The target was a YdeI/OmpD-associated family protein from Flavobacteriaceae.

Target sequence: MNAIQEAYFERDTDWFDWLVKNHNKEKGVYLIFYKLETNIPTMRWEEAVKVALCFGWIDSKVQSLGDGKRRQYFCQRNPKSSWSAINKK

Starting nanobody, numbered sequentially along the chain: QVQLQESGGGLVQAGGSLRLSCTVSGRTLRNDMVGWFRQAAGKGREFVAAMFWDDGLTYHTDSVKGRFTISKDSAKNTMYLQMNSLKPEDTAVYYCAHVEAGRVVTDADAVANWGQGTQVTVSS

All structures and effects on binding were computed predictions, not measurements.

## Round 1: positions 58 and 110

The binder changes T58->A/A110->S were predicted to be beneficial and gave the new parent sequence, the basis for further changes. In CDR2, T58 had only grazed target T13, and A58 made no stable contact. Neither did CDR3 position 110, before or after, so the contacts did not explain the gain.

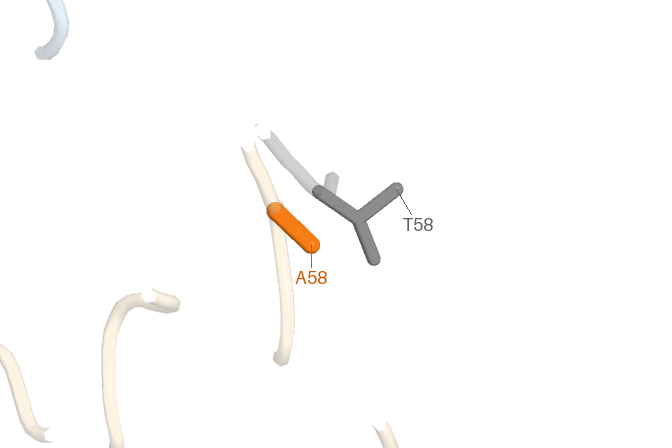
T58->A, with the old side chain gray and the new orange; target residues, otherwise blue, are too distant to appear. Here and below, any dashes link polar atoms that lie close in one sampled model; only those that persist from model to model count as bonds in the text.

## Round 2: position 57

L57->R improved the modelled interface and was carried forward. The CDR2 leucine had brushed target D12, E47 and K50, whereas arginine formed a salt bridge with D12 and packed against E47. A polar side chain probably suited these charged surroundings better.

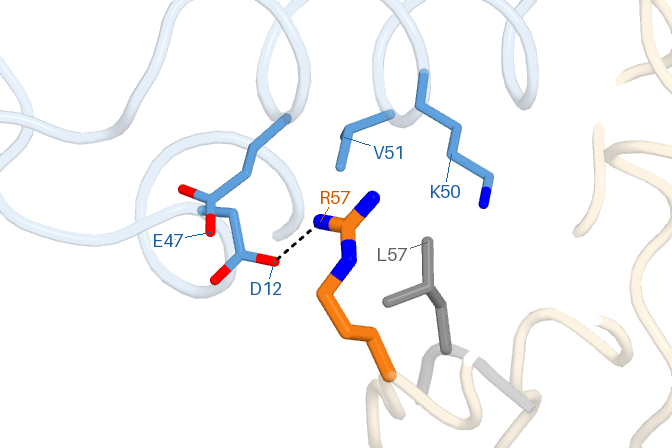
L57->R with target D12, E47, K50 and V51.

## Round 3: positions 52 and 59

F52->Y/Y59->K ranked far lower and was discarded. In the parent's CDR2, F52 lay against target K50 and C54, while Y59 covered target D12, T13, F16 and V51 and hydrogen-bonded to D12. The variant could not be placed reliably. Lysine may have suited this partly hydrophobic patch poorly, although neither change was isolated.

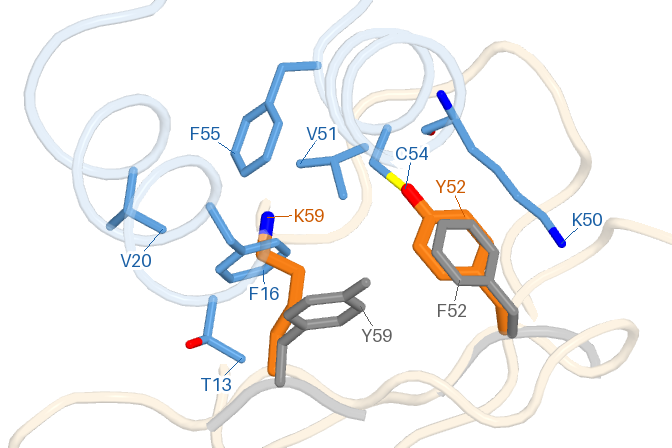
F52->Y/Y59->K overlaid on the parent pose, with target T13, F16, K50, V51 and C54.

## Round 4: positions 52 and 55

F52->N/D55->T brought a predicted gain and entered the parent sequence. Unlike phenylalanine, N52 only skimmed target K50, and T55 packed against that lysine in place of the aspartate's salt bridge. Binder D54 also lost its bridge to K50, and binder R57 its packing on target E47. These losses left the improvement unexplained.

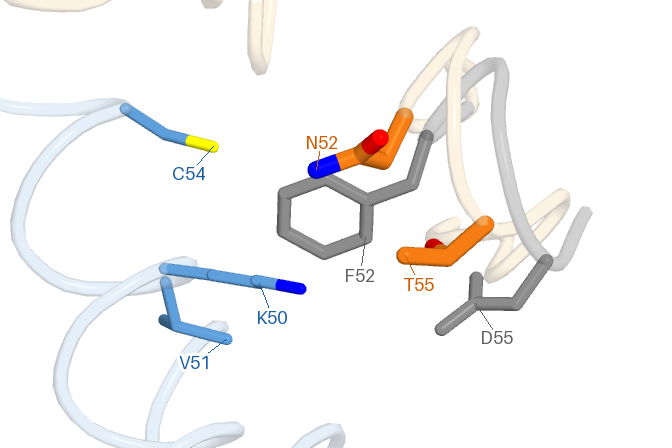
F52->N/D55->T with target K50, V51 and C54.

## Round 5: positions 102 and 105

G102->A/V105->A caused a large predicted loss and was dropped. These CDR3 positions kept their backbone hydrogen bonds to target L53 and C54, respectively, but A105 no longer reached target F16, which binder T106 now contacted. Binder N31 and Y59 also lost packing on target K50 and D12, respectively. Reduced hydrophobic coverage at 105 was a plausible cause, though A102 may have contributed.

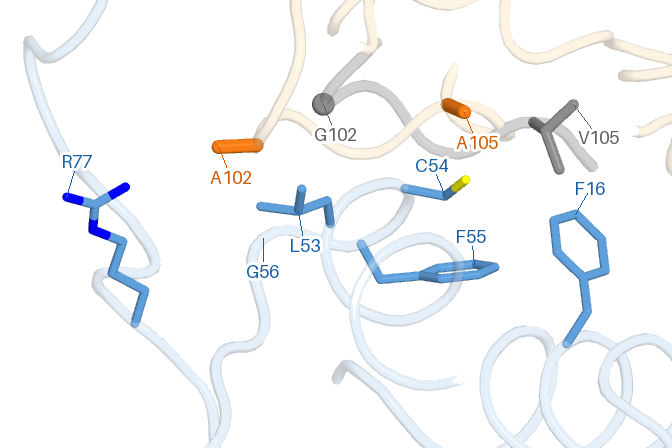
G102->A/V105->A with target F16, L53, C54 and F55.

## Round 6: positions 103 and 104

R103->Y/V104->P reduced predicted binding and was not kept. Binder R103 had lightly touched target L53 through G56, while tyrosine packed against target W83. Proline preserved the valine's contacts with target H23 and F55, so lost packing did not explain the result; proline may instead have constrained CDR3 unfavorably.

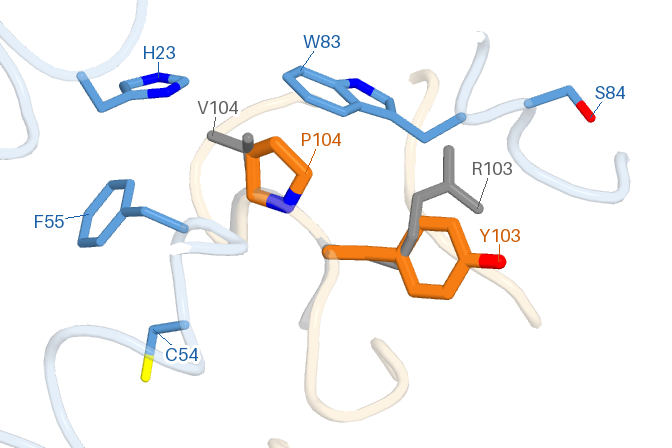
R103->Y/V104->P, with the parent overlaid on the new pose, beside target H23, F55 and W83.

## Round 7: position 57

R57->Y was predicted to be strongly deleterious and was rejected. Arginine had packed against target D12 and formed a salt bridge with it, whereas the variant had no dependable binding geometry. A broad, rigid ring was perhaps difficult to accommodate there.

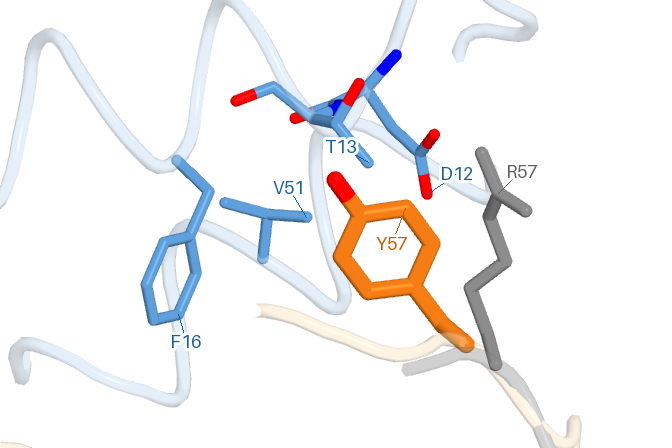
R57->Y overlaid on the parent pose, with target D12, T13, F16 and V51.

## Round 8: positions 31 and 57

N31->Q/R57->Y ranked far below the parent sequence, which was retained. In CDR1, N31 had rested against target K50 and L53, but the variant's placement was uncertain. Since Y57 alone had behaved similarly, the effect of glutamine could not be judged.

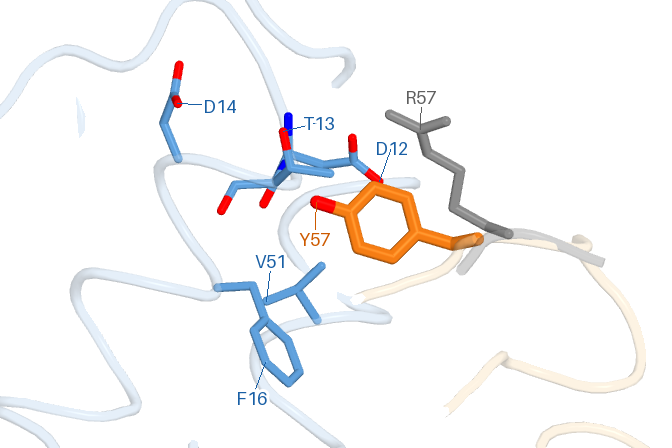
R57->Y from this pair, overlaid on the parent pose, with target D12, T13, D14, F16 and V51.

## Round 9: positions 103 and 104

With R103->K/V104->P, the modelled interface deteriorated, and the parent stood. Lysine reproduced the arginine's glancing contacts, while P104 kept target H23 but lost F55. Proline, shared with round 6, was the likelier cause, although it was never tested alone.

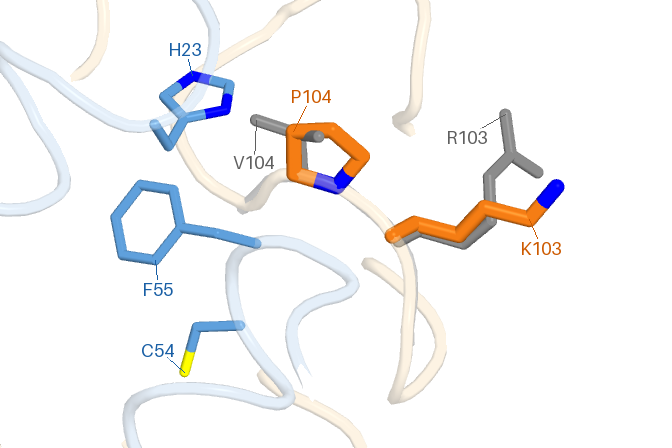
R103->K/V104->P with target H23, C54 and F55.

## Round 10: positions 59 and 103

Y59->S/R103->V sharply reduced predicted binding and was set aside. No reliable complex emerged. Binder R103 had been peripheral, so removing the ring that covered target F16 and V51 seemed the more probable explanation, though the changes were not separated.

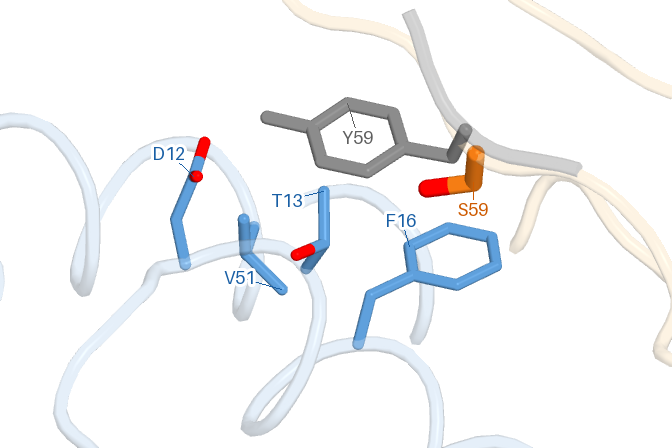
Y59->S overlaid on the parent pose, with target D12, T13, F16 and V51.

## Round 11: position 59

Y59->F was predicted to be neutral and was not adopted. Phenylalanine gave up the hydrogen bond to target D12 but still packed against D12, T13, F16 and V51. This suggested that the ring mattered more than its hydroxyl.

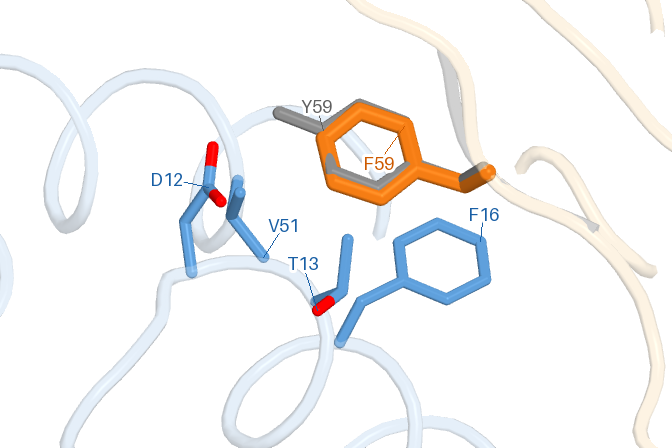
Y59->F with target D12, T13, F16 and V51.

## Round 12: positions 52 and 57

N52->R/R57->K produced a large predicted loss and was discarded. K57 preserved the salt bridge to target D12, although not the packing. R52 pressed against target K50, which asparagine had scarcely reached, and repulsion between these positive charges may have contributed. Binder N31 also lost its packing on target K50, as did binder Y59 on target D12.

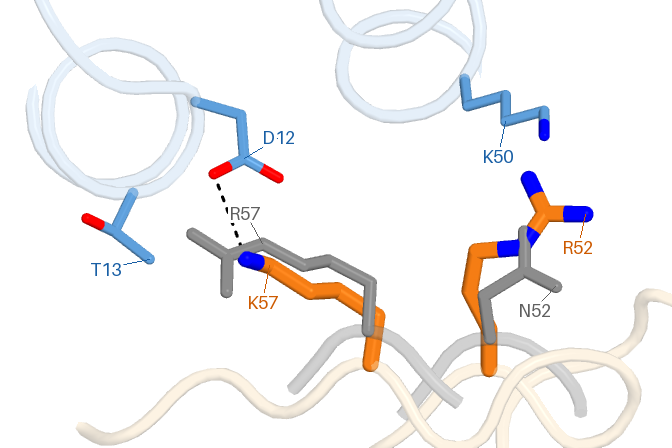
N52->R/R57->K with target D12, T13 and K50.

## Round 13: positions 59 and 102

Y59->K/G102->D ranked far lower and was rejected. The variant, which could not be confidently positioned, lacked the ring over target F16 and carried a charge where glycine had bonded to the backbone of target L53. Either could have mattered, but every variant without an aromatic residue at 59 had fared poorly.

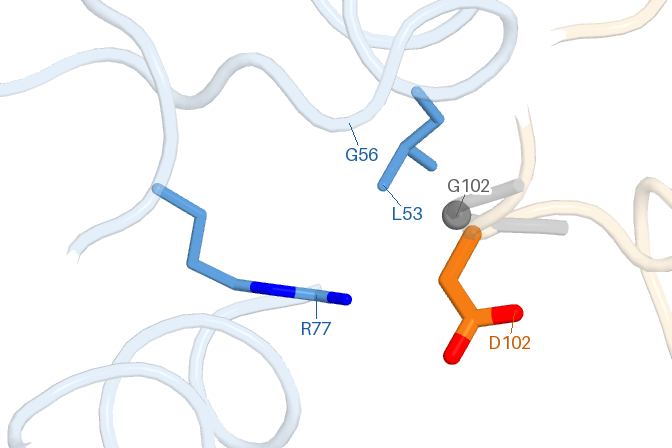
G102->D overlaid on the parent pose, with target L53, G56 and R77.

## Round 14: position 57

R57->S left predicted binding essentially unchanged, and arginine was retained. Serine made only marginal contact with target D12, so the salt bridge appeared dispensable in this background. The gain in round 2 may therefore have partly reflected the removal of leucine.

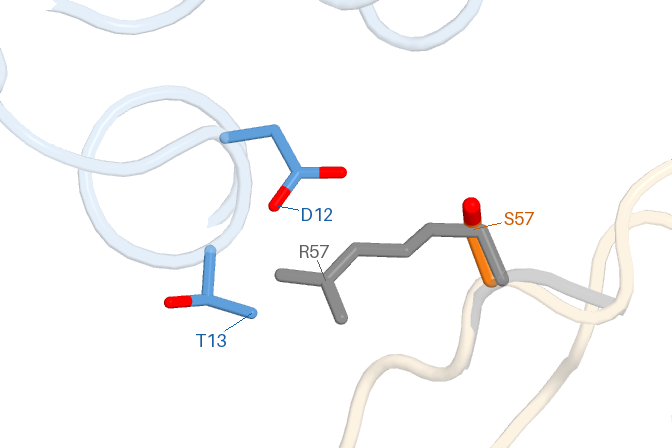
R57->S with target D12 and T13.

## Round 15: position 104

After V104->N, the modelled interface deteriorated markedly, and valine was kept. Asparagine still lay against target F55 but exchanged packing on target H23 for a hydrogen bond. That bond probably failed to repay the cost of partly burying a polar amide beside aromatic rings.

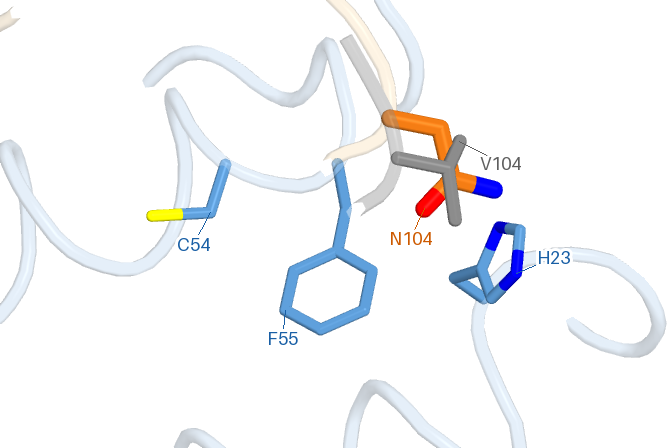
V104->N with target H23, C54 and F55.

## Round 16: position 104

V104->L was predicted to be highly deleterious and was dropped. Valine had fitted against target H23 and F55, whereas leucine yielded no trustworthy arrangement. Hydrophobicity alone thus seemed insufficient, and the compact, beta-branched shape of valine probably mattered.

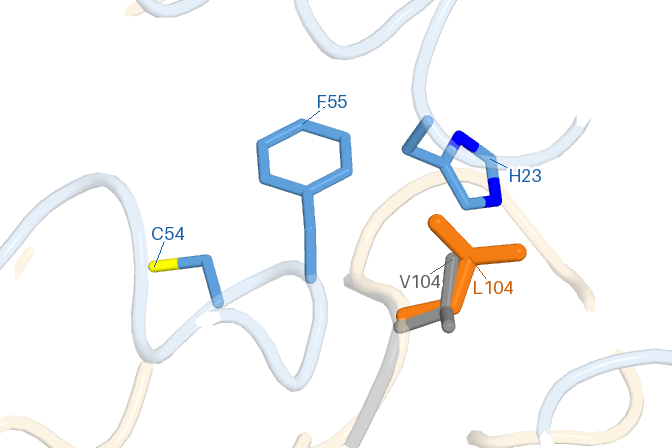
V104->L overlaid on the parent pose, with target H23, C54 and F55.

## The resulting design

The best design, from round 4, carried F52->N/D55->T/L57->R/T58->A/A110->S and ranked far higher than the start.

Final sequence: QVQLQESGGGLVQAGGSLRLSCTVSGRTLRNDMVGWFRQAAGKGREFVAAMNWDTGRAYHTDSVKGRFTISKDSAKNTMYLQMNSLKPEDTAVYYCAHVEAGRVVTDADSVANWGQGTQVTVSS

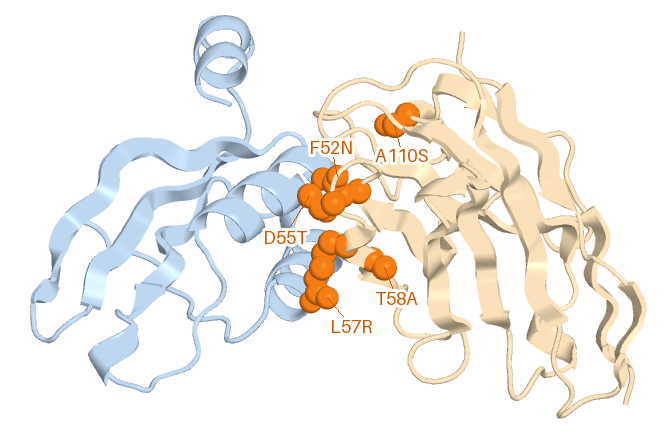
The final complex, with the target pale blue, the binder pale orange and the changed side chains as orange spheres.

In its confidently modelled interface, binder F47, Y59 and V105 contacted target F16, binder M33 and V105 met target C54, and binder V104 and T106 lay against target F55. Backbone hydrogen bonds tied CDR3 to target L53 and C54, and binder K65 formed a salt bridge with target D17.

For the binder, the predictions favored an aromatic ring at 59, valine at 104, and arginine or serine at 57. On the weaker evidence of paired changes, they also favored N52 with T55, and keeping G102 and V105. They disfavored tyrosine at 57 and asparagine or leucine at 104, along with, less certainly, proline at 104 and a positive charge at 52 facing target K50.